# Side-chain substitutions in a minibinder against a putative 3-methyladenine DNA glycosylase

The target is a putative 3-methyladenine DNA glycosylase from Actinomycetota, or possibly one domain of it. The site is a short helical stretch and the loop that follows.

Target sequence: MPEPLDLSRSALEVAPDLLGAVLLHRTDEGIVGVRLTEVEAYLGLGEDPGSHAHRRRSPRNAPMFGEPGTVYAYFSYGMHTCVNLVCSPAGTASAVLLRAGEVVVGEELALLRRGPVRPRDLARGPARLAKALGVTLAESGDPMALSFELLPRESPVPIESSARTGVSGEGGDAAFPWRFSIPGDPSVSPYRRAVARRRPDAGGGQPAR

Starting binder, 69 residues: MTREEILAEIDRAEQVRDMLERELRRLRRKSRETGGRDPDVNEDIDWIEAFLERYYAELAALYAELARQ

This is the structural model for those sequences.
């Protein structure tokens, strides 16, 4: 009788609880499930200089102000789809960007979507994760319950917090350690590629500059 | 499993097998063109061969299950 994760909390509270959880996505082609290993939290009005919702509500960021459990997917300029889960009560902006994970359900379908890549790379990055899951822009704004299921982790996992990848300016500083990952998990972006000062596919809020 | 479920699993696994076999042929050709000395190509061949072994075993088990229906 596992309790569902409460997404009505701030993204800062939700994001660490998502690590080790399995996000299932059902499509006409089948089900893919990703055990989440790297996520980022983004807040809103006046709280997060790294968020597009920092200054005001706009048509682009409006889904961040929606009901908790709304899917927010968008196409990052020039590249790829990124997937966020909306948190906090409606009217308050916060969201968790899903950055990376391990495919644990539907590996065959994930391979067909991603092509012949090594299994650890299937969902290692926001665009890769969205493509492996089969999330499309048409689902943006939908409640998760239409086609997603979030299975809480069964046991605690180690959690590391750090500065967000690909966020320029103050919001990318150590004062906002709102990137959460399972340390040592091979599906997380390897820090030994550390000379990359930003992750080009870090979407959610502010892309890298 | 029902017969329909077994057939669907076979179809999916055969699609993955066919994709991996196509890529393995491309990589083996590339390996010949580089004299077998490209370590990235060699690593890709290794994991694809290991994955194909797994899919051949899974397909054999699925075909046997279908025959018992």
């Amino acid at each position: 009788m596992p309790e569902p994760l409460d997404l009505s909390r701030s993204a800062l509270e939700v994001a660490p609880d998502l690590l080790g959880a399995v996000l299932l996505h059902r499509t006409d082609e089948g089900i893919v499930g990703v055990r989440l290993t790297e996520v980022e939290a983004y807040l809103g009005l006046g709280e997060d200089p790294g968020s597009h919702a920092h200054r005001r509500r706009s048509p682009r960021n409006a889904p961040m102000f929606g009901e908790p459990g709304t899917v927010y997917a968008y196409f990052s300029y020039g590249m790829h789809t990124c997937v966020n889960l909306v948190c906090s009560p409606a009217g308050t902006a916060s969201a968790v960007l899903l950055r990376a994970g391990e495919v644990v359900v539907g590996e065959e379908l994930a391979l067909l979507r991603r092509g012949p890549v090594r299994p650890r790379d299937l969902a290692r990055g926001p665009a890769r994760l969205a493509k492996a899951l089969g999330v499309t822009l048409a689902e943006s704004g939908d409640p998760m319950a239409l086609s997603f299921e979030l299975l809480p982790r069964e046991s605690p996992v180690p959690i590391e917090s750090s500065a967000r990848t690909g966020v320029s300016g103050e919001g990318g500083d150590a004062a906002f350690p709102w990137r959460f990952s399972i340390p040592g998990d091979p599906s997380v972006s390897p820090y030994r590629r550390a000379v990359a000062r930003r992750r080009p596919d870090a979407g959610g809020g502010q892309p890298a500059r | 499993m029902t017969r329909e479920e077994i057939l669907a699993e076979i179809d999916r696994a055969e699609q993955v097998r066919d994709m991996l076999e196509r890529e393995l042929r491309r990589l083996r050709r590339k390996s010949r063109e580089t004299g077998g000395r490209d370590p990235d190509v060699n690593e890709d061949i290794d994991w694809i061969e290991a994955f194909l072994e797994r899919y051949y075993a899974e397909l054999a088990a699925l075909y046997a299950e279908l025959a018992r229906q």

On the target, acidic E107 and E108 lead into L109, L111 and L112, then the loop G115, P116, V117 and R118, followed by P119. Every residue numbered above 100 belongs to the target, and every substitution is in the binder, which faces the site with two helices. All structures and outcomes here are computed, with no experimental measurement behind them.

## Design 1: E58->K

The model says E58->K, in helix 2, strengthens the interface. Glutamate sits close to the like charge of target E108, whereas lysine forms a salt bridge with it. Trading repulsion for attraction probably explains the gain, and K58 is carried forward.

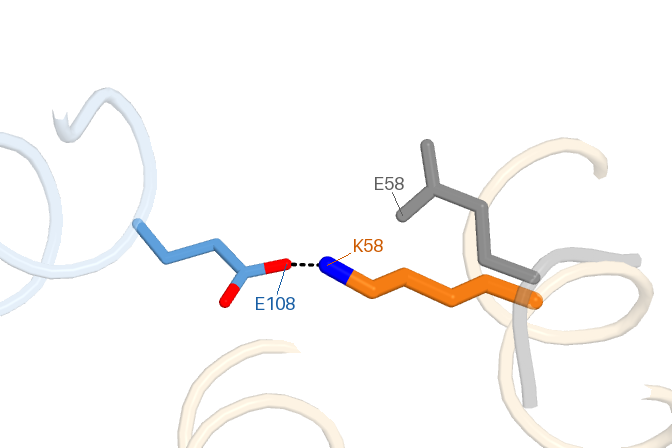
E58->K beside target E108, with the old side chain gray, the new one orange and target residues blue. Throughout, dashed lines are the polar contacts of just the one model drawn; the text follows the consensus of the predictions, so the two can differ.

## Design 2: F51->K

With F51->K in helix 2, the complex is predicted to be less stable. The ring lies against target E107, L111 and P119. Lysine gives up that packing for a salt bridge to E107, while binder R54 loses its own, so the exchange seems to buy little. F51 stays.

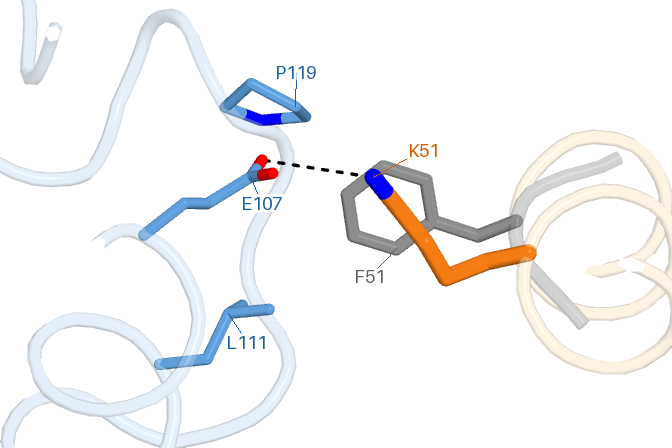
F51->K with target E107, L111 and P119.

## Design 3: A13->V, D40->Y, W47->Y

In the variant with A13->V, D40->Y and W47->Y, predicted binding is far weaker than in the running best. Binder A13 and D40 only graze the target, but W47 spans P116 through P119. Shrinking that ring is a plausible cause, although the variant cannot be placed reliably and the three effects are inseparable. None is kept.

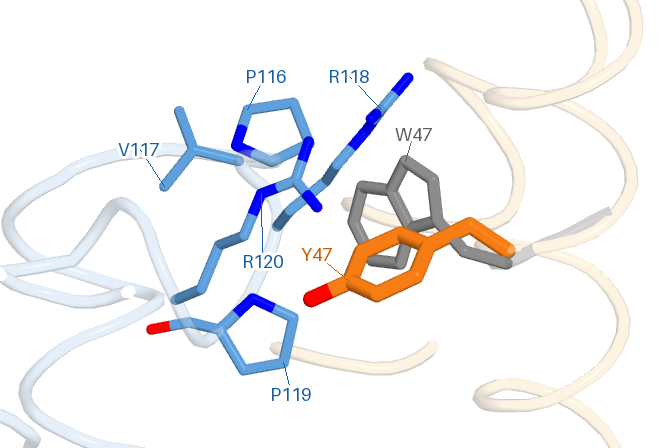
W47->Y laid onto the earlier pose, with target P116, V117, R118, P119 and R120.

## Design 4: A13->Y, M19->F, K58->A

If we introduce A13->Y, M19->F and K58->A, we can expect looser binding. The binder adopts a different pose, with Y13 against target L137 and A138. M19's packing on L111, G115 and P116 disappears, as does the K58 salt bridge, and neither replacement finds a lasting partner. The new contacts apparently fail to compensate, and the running best stands.

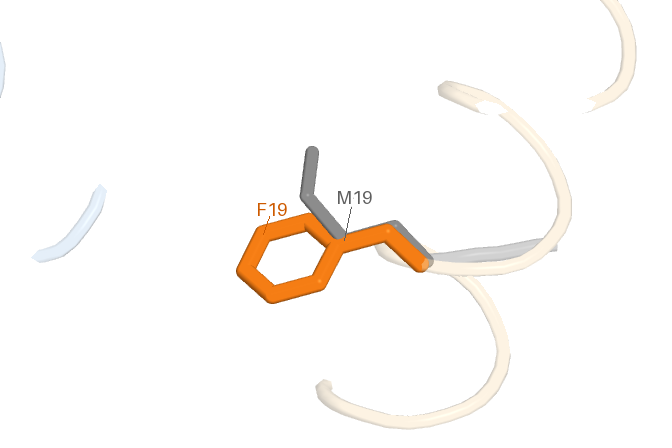
M19->F with the old binder laid onto the new pose, where no target residue is close enough to draw.

## Design 5: E23->F

The model says E23->F, in helix 1, greatly weakens the interface. Glutamate rests against target P116, and with phenylalanine no dependable pose emerges. Aromatic rings often pair well with proline, so bulk or lost charge may matter here, but the contacts do not settle it. E23 stays.

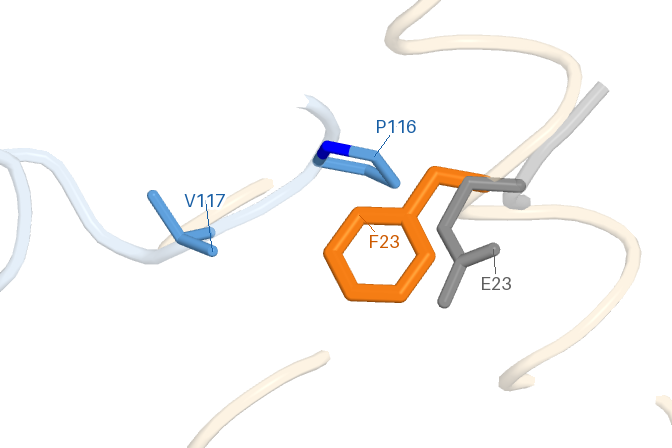
E23->F with target P116 and V117.

## Design 6: R12->L

Once the binder acquires R12->L in helix 1, the modelled complex is far more stable. Leucine gives up arginine's hydrogen bond to the backbone of target E29 but still lies against E108. Elsewhere, binder V16 reaches L111, L20 reaches P116 and Y55 hydrogen-bonds to E107, while W47 loses P119. A compact nonpolar side chain may let the helix settle more snugly. This becomes the running best.

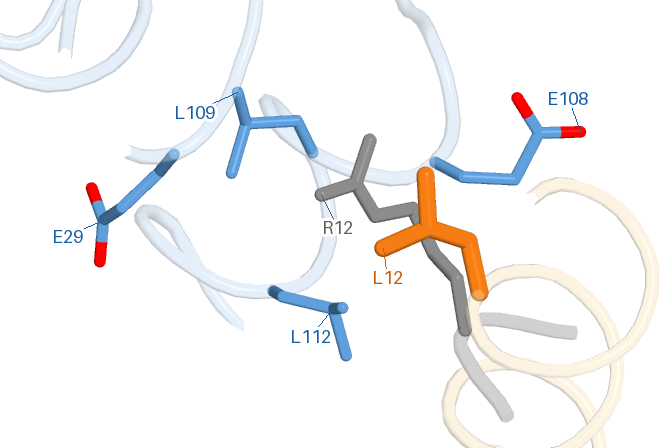
R12->L with target E29, E108, L109 and L112.

## Design 7: Y55->V, Y56->T, K58->I

With Y55->V, Y56->T and K58->I in helix 2, computed binding is far weaker than in the running best. Y55 hydrogen-bonds to target E107 and E108, K58 pairs with E108, and Y56 has no consistent contact. Valine and isoleucine cannot supply those polar interactions, but without a trustworthy pose the cause stays open. All three are dropped.

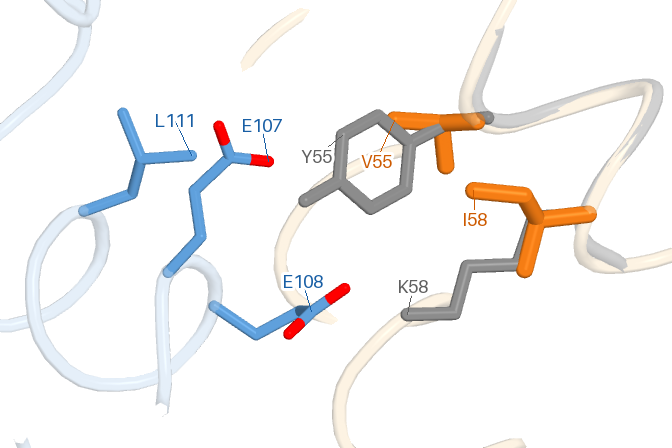
Y55->V and K58->I laid onto the earlier pose, with target E107, E108 and L111.

## Design 8: Q15->R, Y55->V, K58->S

Introducing Q15->R, Y55->V and K58->S gives tighter predicted binding. R15 lies on target L112 as glutamine does, V55 merely brushes E108, and S58 loses the salt bridge. Along helix 1, L12 gains L109, M19 gains L112 and L20 gains L111, although V16 loses L111 and, in helix 2, F51 loses P119.

Better packing on the leucines may outweigh the lost polar bonds. Y55->V is evidently tolerable in this company, so it need not be what sinks design 7. All three substitutions are carried forward.

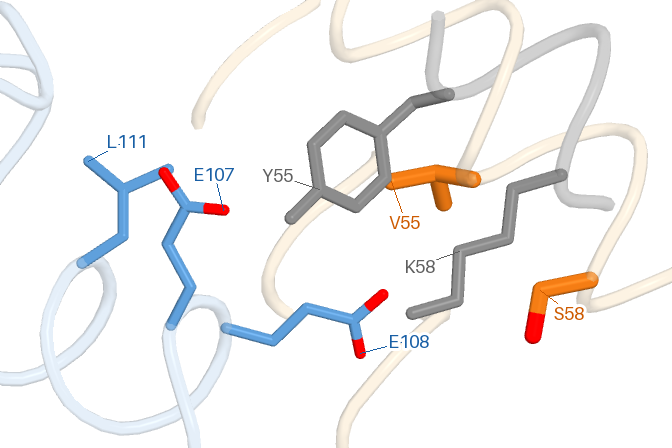
Y55->V and K58->S with target E107, E108 and L111.

## Design 9: R15->Q

According to the model, reverting with R15->Q weakens the interface. Both side chains lean on target L112, so the contacts do not explain the difference. The comparison does isolate a contribution from arginine, which stays.

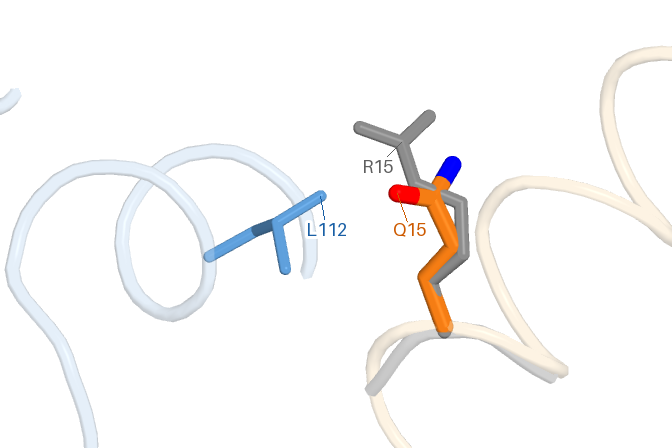
R15->Q beside target L112.

## Design 10: L12->F, D40->T, V55->T

Given L12->F, D40->T and V55->T, the complex is expected to be less stable. F12 adds a contact with target L112. T40 keeps the backbone hydrogen bond to R118 but loses aspartate's salt bridge, and T55 no longer brushes E108. Binder L20 also loses L111, E43 its packing against R118, and R54 its bridge to E107. These losses together probably outweigh the added contact, and the running best is unchanged.

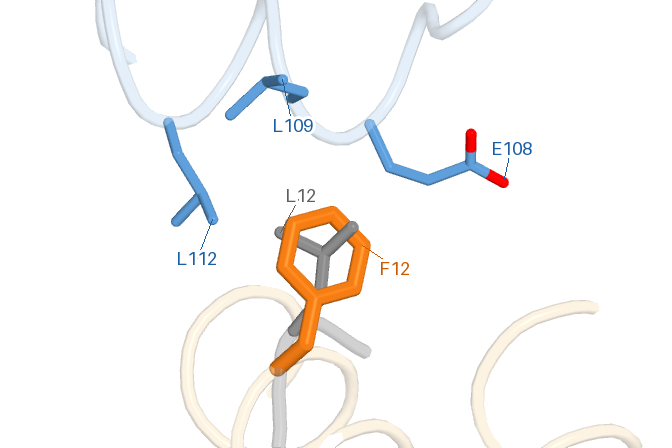
L12->F with target E108, L109 and L112.

## Design 11: R15->D, E23->V, W47->V

The variant with R15->D, E23->V and W47->V is predicted to bind far more weakly than the running best. The original residues cover target L112, P116 and, through W47, L111 and the stretch from P116 to P119. Valine could hardly replace so broad a ring, but no reliable pose is found and any of the three may contribute. None is kept.

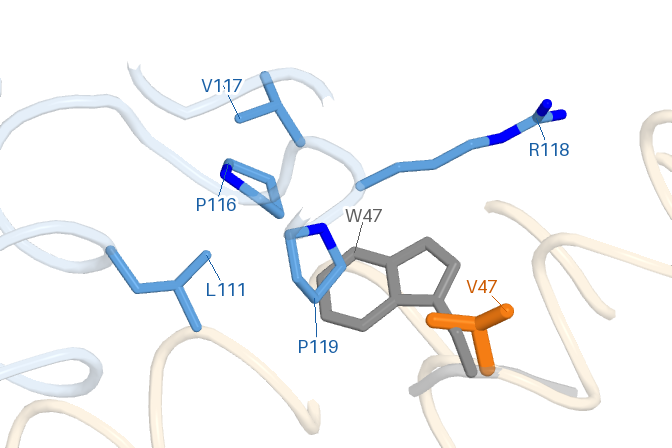
W47->V laid onto the earlier pose, with target L111, P116, V117, R118 and P119.

## Design 12: V16->M

If we make V16->M in helix 1, we see much looser binding in the model. Valine sits against target E108, while the methionine variant has no convincing placement. The longer side chain may not fit where the helices approach each other. V16 stays.

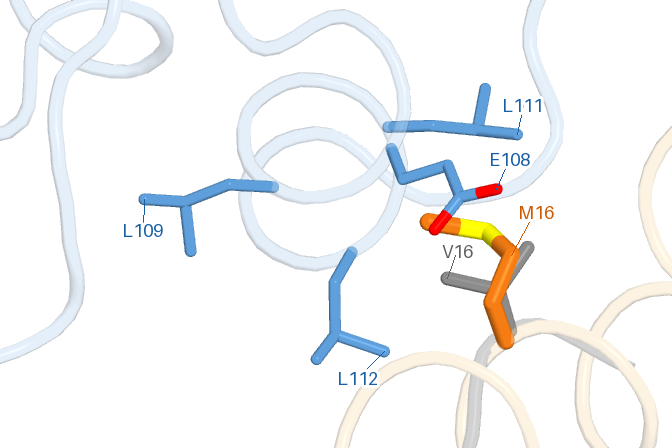
V16->M laid onto the earlier pose, with target E108, L109, L111 and L112.

## Design 13: R15->V, L20->Y, D40->Y

The model says R15->V, L20->Y and D40->Y together weaken the interface severely. In the running best, R15 covers target L112, L20 fits against L111 and P116, and D40 pairs with R118. Crowding by the tyrosines and loss of charge are both plausible, though the variant's pose is too uncertain to tell. It is set aside.

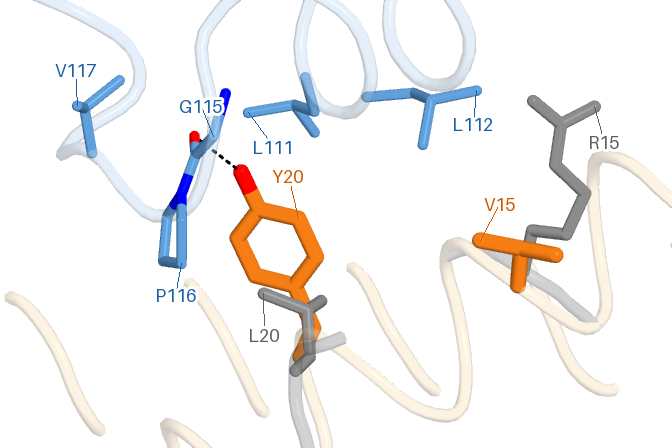
L20->Y and R15->V with target L111, L112, G115, P116 and V117.

## Design 14: R15->Y, M19->I, E43->D, F51->R

Should the binder acquire R15->Y, M19->I, E43->D and F51->R, the predicted complex is far less stable. Beforehand, R15 touches target L112, M19 stretches from the leucines to P116, E43 pairs with R118, and F51 covers E107, E108 and L111. Branching at 19, shorter reach at 43 or charge at 51 could each hurt, but there is no credible pose to inspect. None is retained.

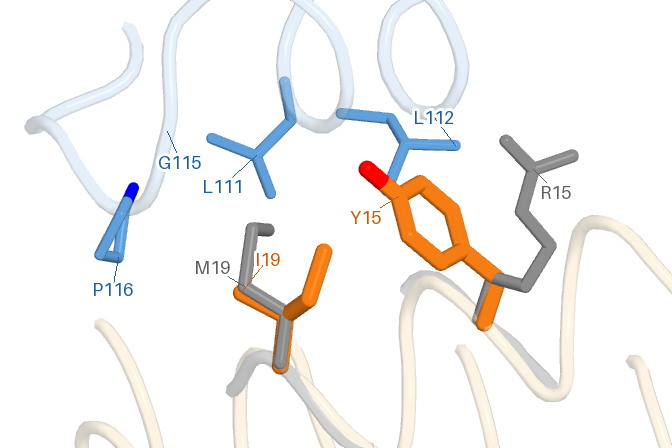
M19->I and R15->Y laid onto the earlier pose, with target L111, L112, G115 and P116.

## Design 15: L12->R

In the L12->R variant, modelled binding is weaker than in the running best. Arginine regains the hydrogen bond to the backbone of target E29 and keeps the contacts with E108 and L109. As design 6 also suggests, that bond may not repay the cost of partly burying a charge. L12 stays.

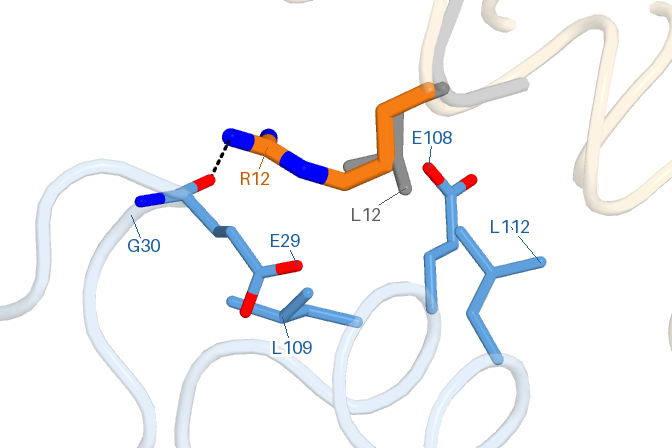
L12->R with target E29, G30, E108, L109 and L112.

## Design 16: F51->N

With F51->N, we can expect much looser binding. Phenylalanine covers target E107, E108 and L111, and the asparagine variant finds no well-defined position. Together with the lysine result, this suggests that the position needs a large nonpolar surface. F51 is retained.

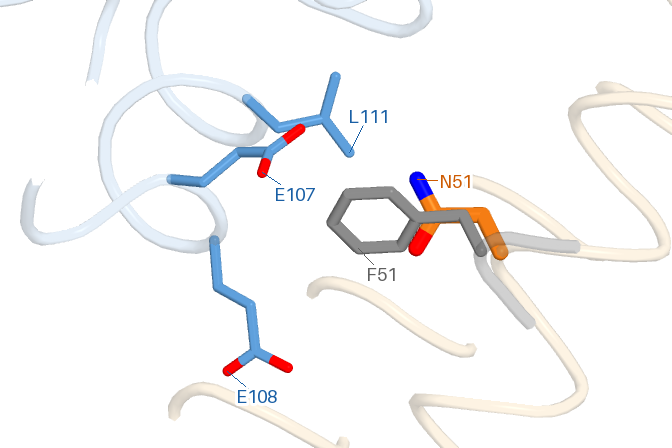
F51->N with target E107, E108 and L111.

## Design 17: L12->K, M19->F, W47->I

In the model, L12->K, M19->F and W47->I greatly weaken the interface. L12 normally meets target E108 and L109, while M19 and W47 both reach L111 and the loop. The variant adds a charge, stiffens a flexible side chain and removes a broad ring. It cannot be positioned with confidence, so blame remains unassigned, and the running best stands.

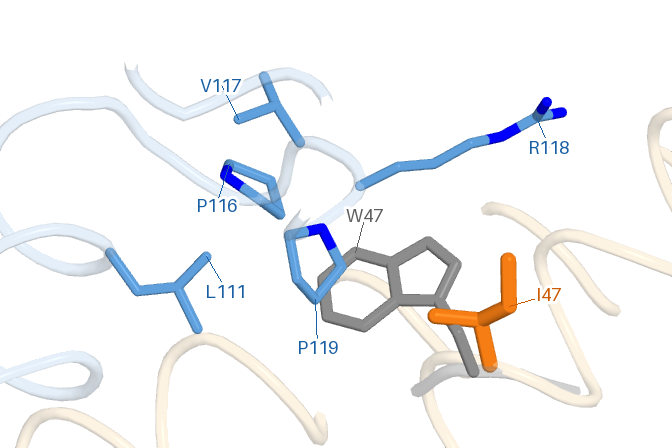
W47->I laid onto the earlier pose, with target L111, P116, V117, R118 and P119.

## Design 18: A13->L, T34->S, E53->A, R54->K

Assuming the binder takes on A13->L, T34->S, E53->A and R54->K, the computed complex is more stable. L13 rests against target E108, which alanine hardly reaches. Positions 34 and 53 make no lasting contact before or after, and K54 only skims E107 where arginine forms a salt bridge. Added packing at 13 is a possible reason, though no variant isolates it. All four are kept.

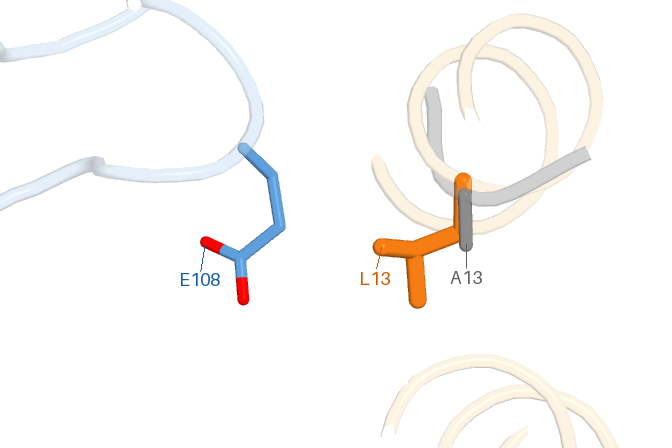
A13->L beside target E108.

## The best design and what this target wants

Design 18 is the overall best, with a confidently modelled interface and far better predicted binding than the start. It carries R12->L, A13->L, Q15->R, T34->S, E53->A, R54->K, Y55->V and E58->S.

Final sequence: MTREEILAEIDLLERVRDMLERELRRLRRKSRESGGRDPDVNEDIDWIEAFLAKVYASLAALYAELARQ

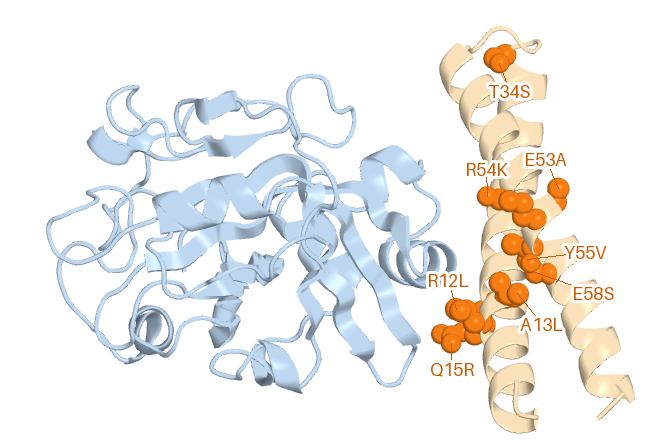
The whole final complex, with the target pale blue, the binder pale orange and side chains that differ from the start as orange spheres.

The predictions favor a largely aliphatic face on binder helix 1, with L12, L13, V16, M19 and L20 covering the target from E108 to P116. They prefer leucine to arginine at 12, arginine to glutamine at 15, and glutamate to phenylalanine at 23. On helix 2 they favor two large aromatics, W47 across the loop and F51 against L111, with acidic D40, E43 and D44 gathered around target R118.

They disfavor lengthening V16 to methionine, making 51 polar or charged, and placing an acid at 58 beside target E108. Every variant replacing M19 or W47 also fares worse, though always alongside other substitutions. Polar bonds to E107 and E108 can help, but the best design does without them, which suggests that close packing matters more on this part of the target.